The target is the Clr5 domain-containing protein from Agaricomycetes incertae sedis.

Target sequence: MPNQYKPLPPEIDLKPIIELYYHMGLSDINIARRSIDHFDKDTYGLGVKSVKRMRKKWGLTSTRQQKHTIETITEDVAEIKRNFPNSGADAIKKTLMSEKNIRVPREVVLSLLKEIEPEAVIARRYRKKEVHVTTATGSEC

Starting binder, the first template: SGEEDEDEEEAEEAAEIAADEAMAGSPAGHMIRLVDLGIKIHMRLKRIREKGSASREDIRALRSLSRQTMMTMRKLIAALAAQ

Modelled complex:
Amino acid sequence: MPNQYKPLPPEIDLKPIIELYYHMGLSDINIARRSIDHFDKDTYGLGVKSVKRMRKKWGLTSTRQQKHTIETITEDVAEIKRNFPNSGADAIKKTLMSEKNIRVPREVVLSLLKEIEPEAVIARRYRKKEVHVTTATGSEC
Amino acid sequence: SGEEDEDEEEAEEAAEIAADEAMAGSPAGHMIRLVDLGIKIHMRLKRIREKGSASREDIRALRSLSRQTMMTMRKLIAALAAQ
């Protein structure tokens, strides 16, 4: 068989690219075509079937299709809070998506945070989402 | 590896490509172009970080991408304002 199957681009680079195009509503074939243009085509290959397989593997479905609840994310959120204690709902949702491939409604994350740290949730709301929590003198790096 | 693509699958792929290309001048098309440009900037910055420095070519490329991004954003805004 004469086909030289080229390896996929590195997943750490490929995944966010496919996610962006998926959320823009591109078809899987156009995701493949546009995504591979960002890599060396002499080294890497990306076909539509690989996009479909990886998209499904990464849980690139609607938030409704993943069906997460407070119970399904409690342990993951606890881990994130141990590492980033001052994270609000938006930061936690982004971290769940980026590090754990969990797509969950912001409202579910917020509801969990209200159970865990109601005073901090209120305080972040008054600060209008000030997200530079590491700039406080009391923050330890 | 897809072996031979079915005629039905090829037809679906061609239609999907044509539909995406038909959106090129619309707000959706400009948004896709902005995503393309953002990815190019990100990948350039990642390579600069891996090298530890930016070459003159890197800087020139980033300036070009910045100009293209600004122009595309203006087109997107105009398209949204028009409807």

Every structure and every outcome here is computed by a model; nothing has been measured in a laboratory.

Problem: On the binder's first helix, the template carries Asp20. The swap is D20E, which keeps the negative charge and lengthens the side chain. Does predicted binding improve?

Solution: It does; the variant comes out ahead in the prediction, and Glu20 joins the template. Asp20 hydrogen-bonds to the target's Asn30 and rests against it. Glu20 still rests against Asn30 but gives up that hydrogen bond, and forms a salt bridge with the target's Arg34. The likely reason is reach: the longer acid can meet the arginine. One contact fades elsewhere, between the binder's Asp36 and the target's Tyr21.

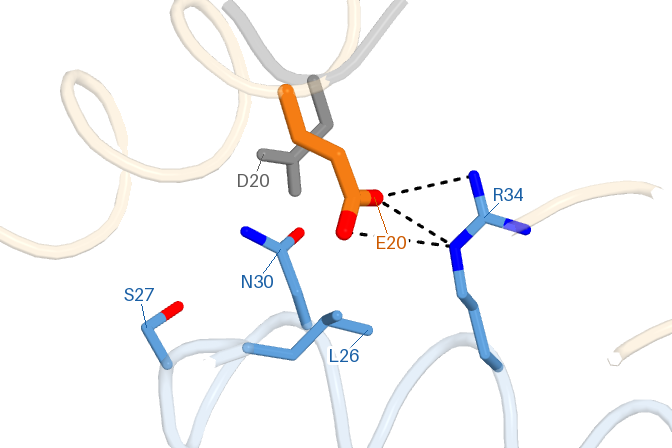
Close-up of D20E, with the old side chain gray, the new one orange and the target's Leu26, Ser27, Asn30 and Arg34 blue. Here and below, any dashes link polar atoms that lie close in one sampled model; a bond that most other predictions lack is treated as absent in the text.

Problem: Two swaps come together: E20I on the first helix and K46R on the second. One trades an acid for a greasy side chain, the other a base for another base. How does the pair rank?

Solution: It ranks lower than the template, which stays as it is. Ile20 still touches the target's Asn30 but loses the salt bridge with Arg34, as an uncharged side chain must. Arg46 keeps the salt bridge that Lys46 makes with the target's Asp13. Glu16 also changes, trading its backbone hydrogen bond to Asn30 for a side-chain one to Ser27. The contacts point towards position 20, though the swaps are not tested apart.

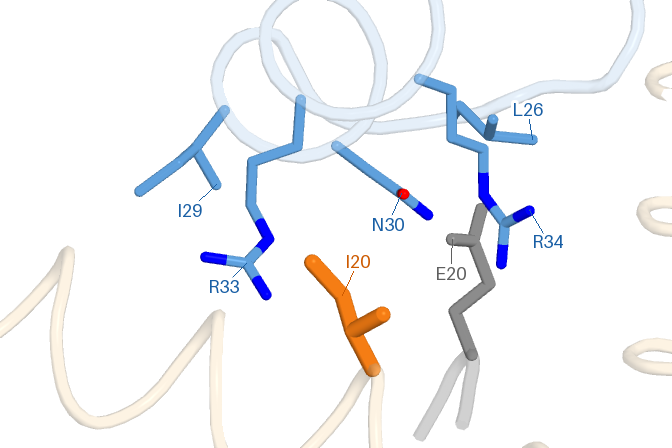
Close-up of E20I, with the target's Leu26, Ile29, Asn30, Arg33 and Arg34.

Problem: Two swaps on the first helix, E16D and M23N, are made together. The first shortens an acid; the second replaces a greasy side chain with a polar one. Is the result stronger or weaker?

Solution: Predicted binding is stronger, and both swaps enter the template. Asp16 stays against the target's Ser27 and keeps its backbone hydrogen bond to Asn30, while letting go of Ile29. Position 23 has no lasting contact with the target before or after. Nearby, Glu20 gains a hydrogen bond to Asn30. That may contribute, but the step cannot say which swap deserves the credit.

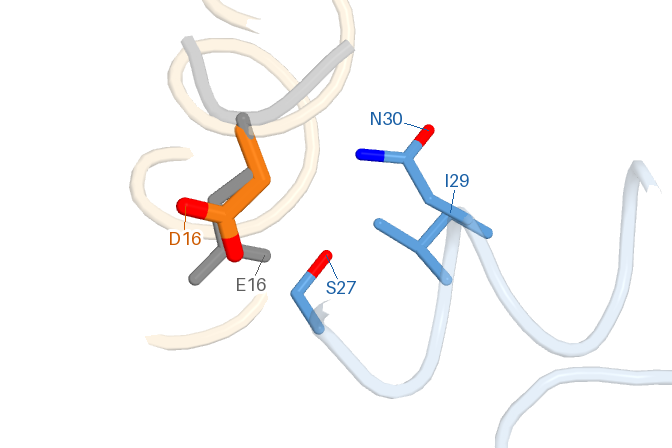
Close-up of E16D, with the target's Ser27, Ile29 and Asn30.

Problem: On the second helix, V35F and M43H are introduced together. Phenylalanine is much bulkier than valine, and histidine is more polar than methionine. Does the template gain from them?

Solution: No, the pair comes out far behind in the prediction, and the template is kept. Val35 sits among the target's Leu20, Tyr21 and Met24, and Met43 lies against Phe39. With both replaced, the model finds no arrangement it trusts, so there are no new contacts to read. Extra bulk at position 35 is a possible cause, but the histidine could be responsible as well.

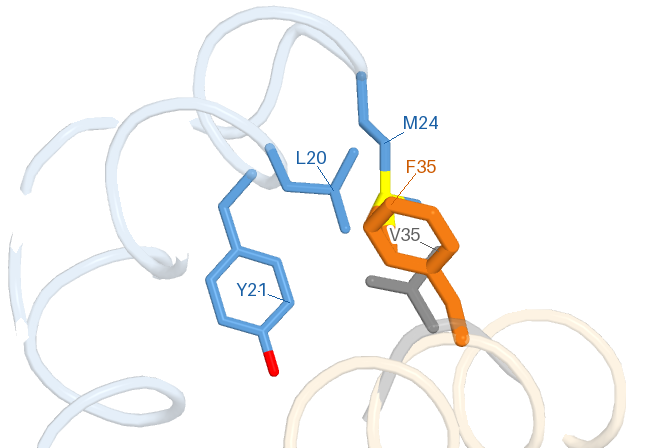
Close-up of V35F, with the target's Leu20, Tyr21 and Met24.

Problem: A single swap, E20Y, puts a large aromatic ring where the template has an acid. What becomes of predicted affinity?

Solution: Predicted affinity decreases by a wide margin, so Glu20 stays. In the template, Glu20 hydrogen-bonds to the target's Asn30, rests against it and forms a salt bridge with Arg34. Tyr20 holds no lasting contact, and the binder docks differently. Asp16 loses its backbone hydrogen bond to Asn30, while Ile17 and Glu21 both lose Arg33. Tyrosine is bulky and has no charge to offer Arg34, which probably explains the misfit.

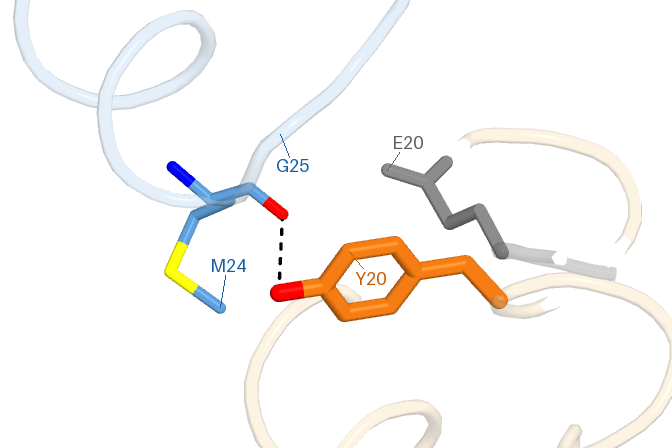
Close-up of E20Y, the old binder laid onto the new pose, with the target's Met24 and Gly25.

Problem: Three glutamates on the first helix are shortened at once: E9D, E12D and E20D. The charges all remain. Is that enough?

Solution: Apparently not: the triple variant ranks far lower, and the template is unchanged. Glu9 pairs with the target's Lys52, whereas Asp9 pairs with Arg55 and hydrogen-bonds to Ser62. Glu12 gives up its salt bridge with Arg64, and Asp12 rests on Thr63 instead. Asp20 only grazes Leu26 and Asn30, and its link to Arg34 is gone. The whole pose moves, bringing the binder's Glu13 close to the target's like-charged Asp28. Shorter reach is a plausible cause, but the three swaps cannot be separated.

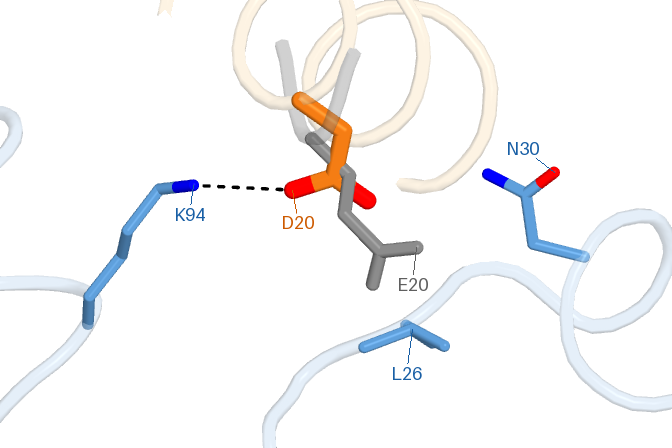
Close-up of E20D, the old binder laid onto the new pose, with the target's Leu26, Asn30 and Lys94.

Problem: I17V on the first helix arrives with I39V and K46R on the second. Two isoleucines each lose a little bulk, and a lysine becomes an arginine. Can the interface absorb such mild changes?

Solution: Predicted binding is much reduced, and the template stands. Ile39 touches the target's Ile17, Leu20, Tyr21 and His38; Val39 keeps only Ile17 and His38. Val17 holds on to Ile29 but loses Arg33. Arg46 preserves the salt bridge with Asp13. The pose also shifts, putting Glu9 and Glu13 near the target's Asp28, acid beside acid. Smaller side chains filling less space would fit this result, with the share of each swap unknown.

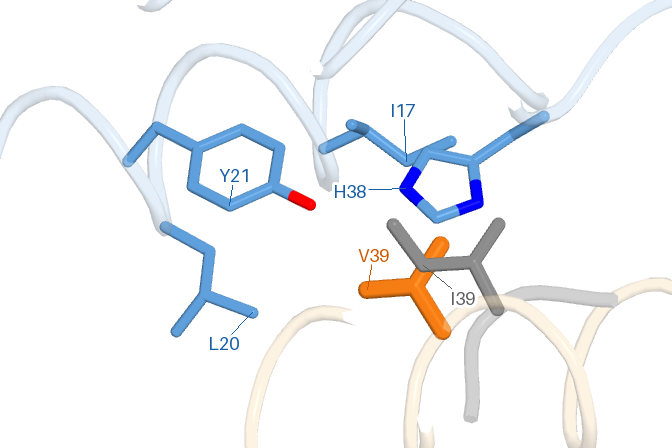
Close-up of I39V, with the target's Ile17, Leu20, Tyr21 and His38.

Problem: Three first-helix swaps, E4L, E13L and I17M, make this stretch of the binder greasier. Does that help it hold the target?

Solution: The variant comes out far behind, and none of the three is kept. Position 4 has no lasting contact either way. Glu13 lies against the target's Ile29 and Val48, while Leu13 keeps only Ile29. Ile17 touches Ile29 and Arg33; Met17 holds neither. As the pose shifts, Glu20 moves off Asn30 and Glu21 loses its salt bridge with Arg33. Added greasiness does not bring added contact here, though no single swap can be blamed.

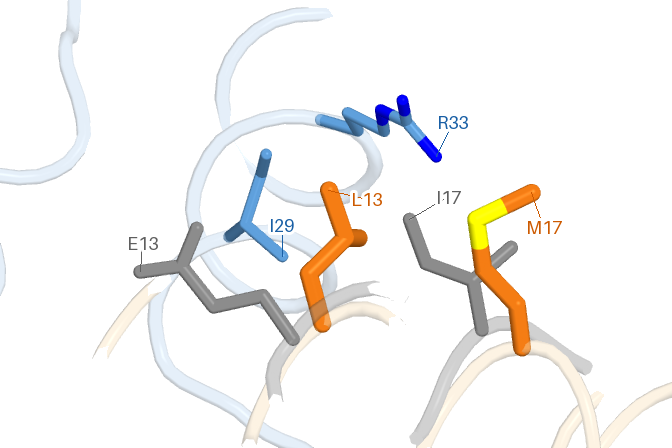
Close-up of E13L and I17M, the old binder laid onto the new pose, with the target's Ile29 and Arg33.

Problem: E13N on the first helix, V35A on the second and L80R on the third are combined. An acid becomes neutral, a valine shrinks, and a greasy residue becomes charged. Where does this trio rank?

Solution: It ranks higher than the template, and all three swaps are carried forward. The contacts do not explain why. Asn13 keeps the target's Ile29 but drops Val48, and Ala35 keeps Met24 but drops Leu20 and Tyr21. Position 80 has no lasting contact before or after. So the interface loses touching points while the prediction improves, and the gain belongs to the trio as a whole.

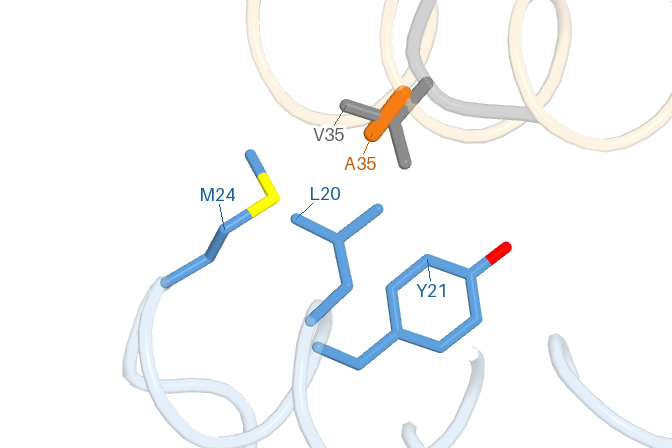
Close-up of V35A, with the target's Leu20, Tyr21 and Met24.

Problem: E9W places a large aromatic on the first helix, and D36E lengthens an acid on the second. Is the template improved?

Solution: Predicted binding is weaker, so Glu9 and Asp36 remain. Glu9 has a salt bridge with the target's Lys52; Trp9 merely leans on that lysine. Asp36 hydrogen-bonds to Tyr21 and forms a salt bridge with Arg34. Glu36 keeps the salt bridge, loses the hydrogen bond and comes close to Asp37, another acid. That repulsion may count against it, although the pose shifts too and the swaps are joined.

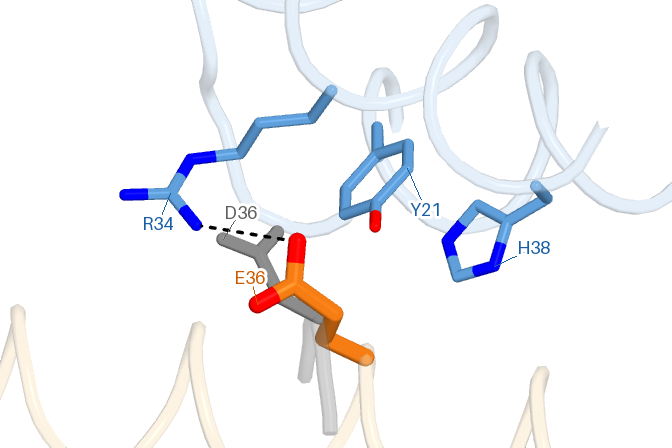
Close-up of D36E, with the target's Tyr21, Arg34 and His38.

Problem: Now D36N is made alone. Asparagine is almost the same size as aspartate but carries no charge. How much does the charge matter?

Solution: A great deal, it seems, since this one swap comes out far behind in the prediction. The template keeps Asp36, with its hydrogen bond to the target's Tyr21 and its salt bridge with Arg34. For Asn36 the model gives no pose worth trusting, so the new contacts are unknown. The likeliest reason is that a neutral side chain cannot form the salt bridge.

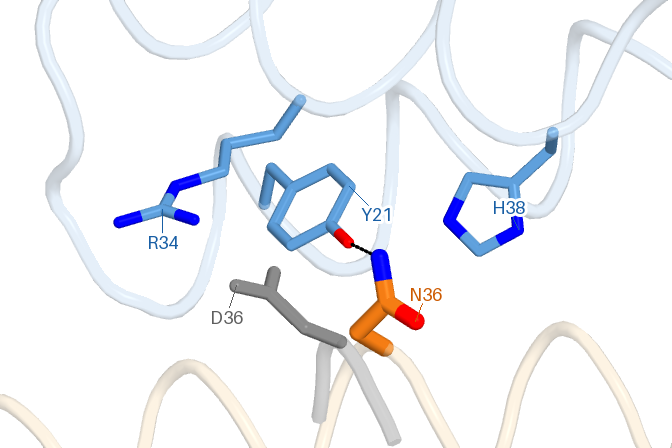
Close-up of D36N, with the target's Tyr21, Arg34 and His38.

Problem: E12A removes an acid from the first helix, while I39E adds one to the second. What does moving the charge do?

Solution: Predicted affinity falls sharply, and the template holds. Glu12 forms a salt bridge with the target's Arg64, which alanine cannot make. Ile39 nestles among Ile17, Leu20, Tyr21 and His38, a mostly greasy setting that should suit a charged glutamate poorly. The model offers no dependable pose for the variant, so neither loss can be weighed against the other.

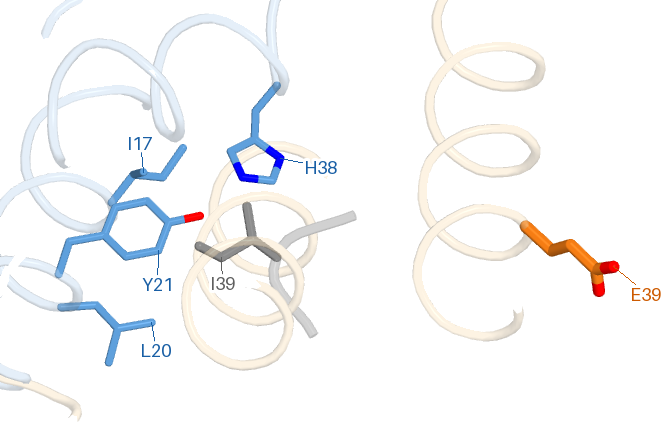
Close-up of I39E, the variant laid onto the earlier design's pose, with the target's Ile17, Leu20, Tyr21 and His38.

Problem: E9M and E12D on the first helix are joined by I39L on the second. Do these three swaps move the ranking?

Solution: Predicted binding is essentially unchanged, and the template stays. Leu39 touches the same four target residues as Ile39: Ile17, Leu20, Tyr21 and His38. Asp12 keeps the salt bridge with Arg64. Met9 loses the one with Lys52 and only skims Val48, Lys49 and Lys52. Leucine and isoleucine are equally greasy and alike in size, which fits the preserved contacts at position 39.

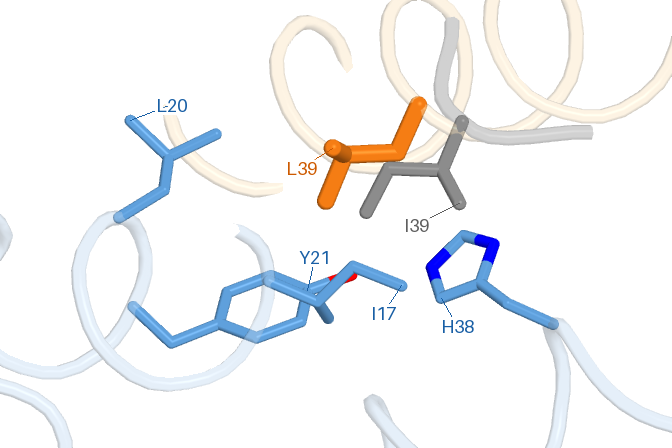
Close-up of I39L, with the target's Ile17, Leu20, Tyr21 and His38.

Problem: E9K and E12H alter the first helix, and I32A trims a large greasy side chain on the second. Does the binder tolerate all three?

Solution: The trio ranks far lower, and the template is retained. Glu9 and Glu12 pair with the target's Lys52 and Arg64, so a lysine at position 9 would set like charges against each other. Ile32 fills space beside Met24, Leu26 and Arg34, which alanine can fill only in part. No trustworthy pose emerges, so the damage cannot be assigned to one swap.

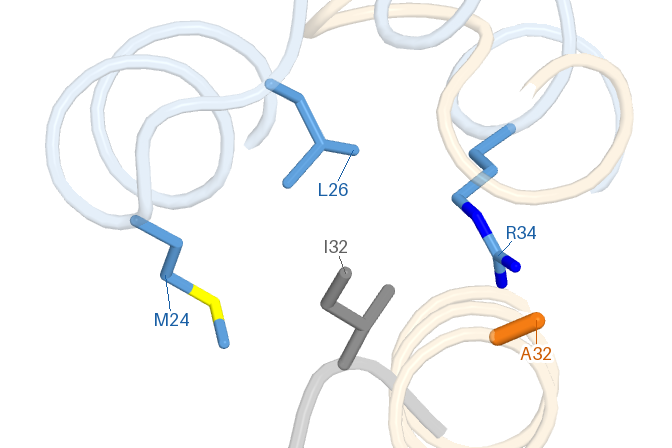
Close-up of I32A, the variant laid onto the earlier design's pose, with the target's Met24, Leu26 and Arg34.

Problem: E9Y stands alone, replacing an acid on the first helix with an aromatic. Is the acid needed?

Solution: Not by this prediction, in which the variant ranks about level with the template. Glu9 is kept all the same. Its salt bridge with the target's Lys52 gives way to Tyr9 lying against the same lysine, and the pose shifts somewhat. An aromatic ring can sit well against a lysine's long side chain, which may make up for the missing charge.

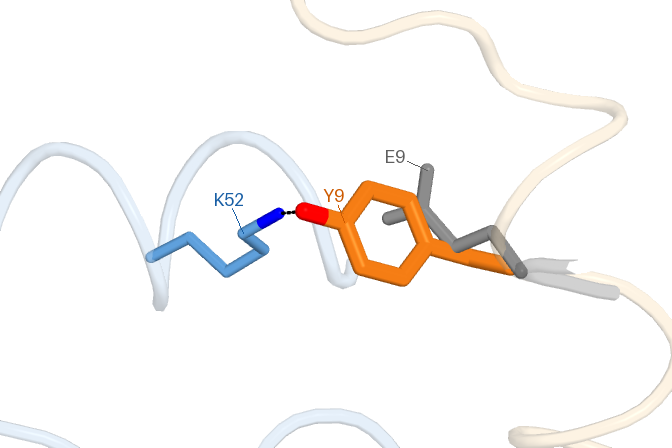
Close-up of E9Y, with the target's Lys52.

Problem: E12Y and I17Q change the first helix, and Q83N changes the loop at the binder's end. Does the new mix of polar and aromatic groups pay off?

Solution: It comes out behind in the prediction, leaving the template as it was. Tyr12 gives up the salt bridge with the target's Arg64, rests on Ser27 and hydrogen-bonds to Lys93. Gln17 hydrogen-bonds to Arg33 but loses Ile29, a greasy partner that a polar side chain suits less well. Position 83 has no lasting contact in either version. The pose shifts and Asp16 loses its backbone hydrogen bond to Asn30, so the causes stay mixed.

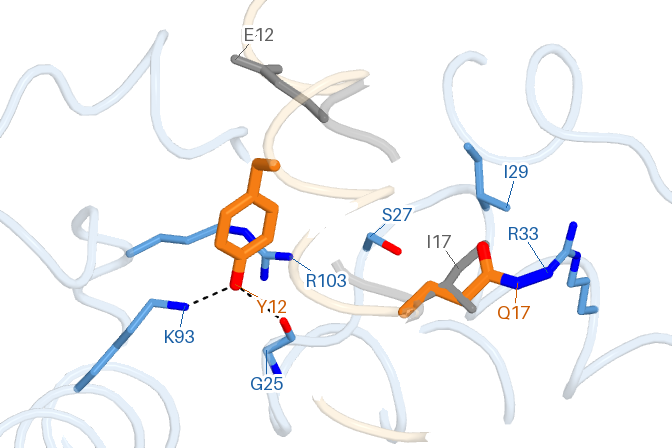
Close-up of E12Y and I17Q, the old binder laid onto the new pose, with the target's Gly25, Ser27, Ile29, Arg33, Lys93 and Arg103.

Problem: E20K and E21K reverse two neighbouring charges on the first helix. What follows?

Solution: Predicted binding is far weaker, and both glutamates stay in the template. Glu20 pairs with the target's Arg34 and Glu21 with Arg33. Lys20 just brushes Leu26, and Lys21 finds no lasting partner. The binder docks differently, and Ile17 loses both Ile29 and Arg33. Positive side chains facing two arginines should repel them, which fits the result for the pair.

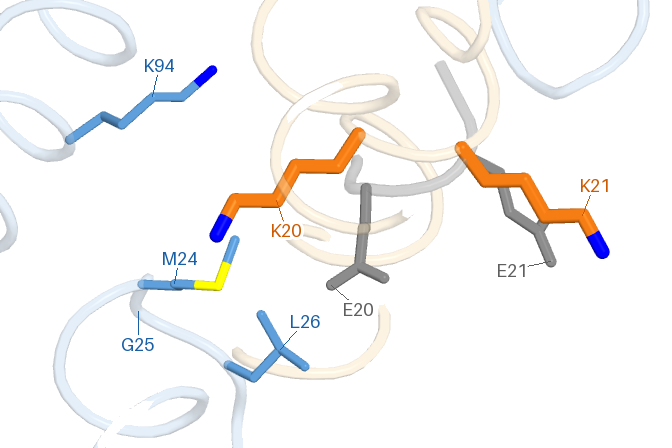
Close-up of E20K and E21K, the old binder laid onto the new pose, with the target's Met24, Gly25, Leu26 and Lys94.

Problem: E20Q removes the charge at position 20 but keeps the length and polarity. Does the ranking change?

Solution: Hardly: predicted binding is about the same, and the template keeps Glu20. Gln20 still rests against the target's Asn30, though without the hydrogen bond, and it meets Arg34 through a hydrogen bond instead of a salt bridge. Similar size and polarity probably let it keep touching both residues.

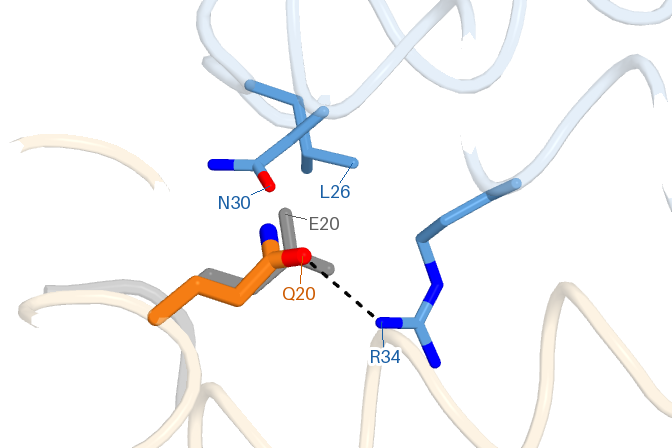
Close-up of E20Q, with the target's Leu26, Asn30 and Arg34.

The overall best is the template formed when E13N, V35A and L80R joined D20E, E16D and M23N; its predicted binding is far stronger than the starting design's: SGEEDEDEEEAENAADIAAEEANAGSPAGHMIRLADLGIKIHMRLKRIREKGSASREDIRALRSLSRQTMMTMRKLIAARAAQ

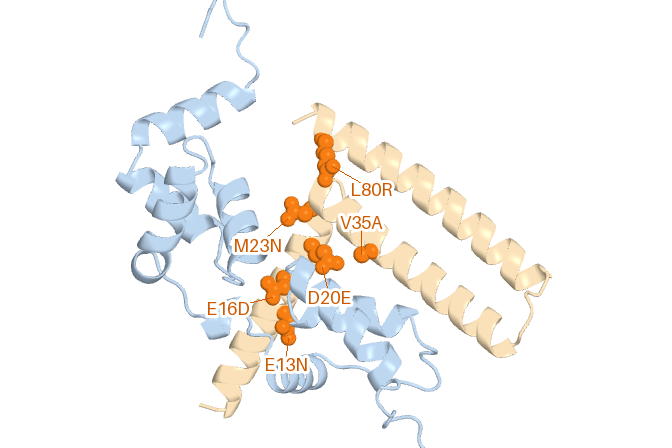
The whole final complex, with the target pale blue, the binder pale orange and the side chains that differ from the start shown as orange spheres.

What this target wants, as far as the predictions go, is a first helix lined with acids and a second helix that combines greasy side chains with one well-placed aspartate. Position 20 favors a long polar side chain that reaches the target's Arg34 while touching Asn30. Glutamate and glutamine rank alike there, aspartate ranks lower, and tyrosine fares badly. Isoleucine and lysine also sit in losing variants, though with other swaps. Position 36 favors aspartate itself: removing its charge is very costly, and the longer glutamate appears in a weaker pair.

Position 39 favors a full-sized greasy residue, isoleucine or leucine, against Ile17, Leu20, Tyr21 and His38; valine and glutamate both belong to failing combinations. Isoleucine also looks best kept at positions 17 and 32, with the same caution. Position 35 appears to accept a small alanine beside Met24, while phenylalanine occurs only in a failing pair. Position 9 is forgiving, since tyrosine matches glutamate. Position 12 can be either acid as long as Arg64 stays in reach, and Glu21 suits Arg33. At position 46, lysine and arginine both hold Asp13.

The predictions advise against positive charge facing Arg33 and Arg34, and against acids crowding the target's Asp28 or Asp37. They also caution against counting contacts alone, because the last gain came while some were being lost.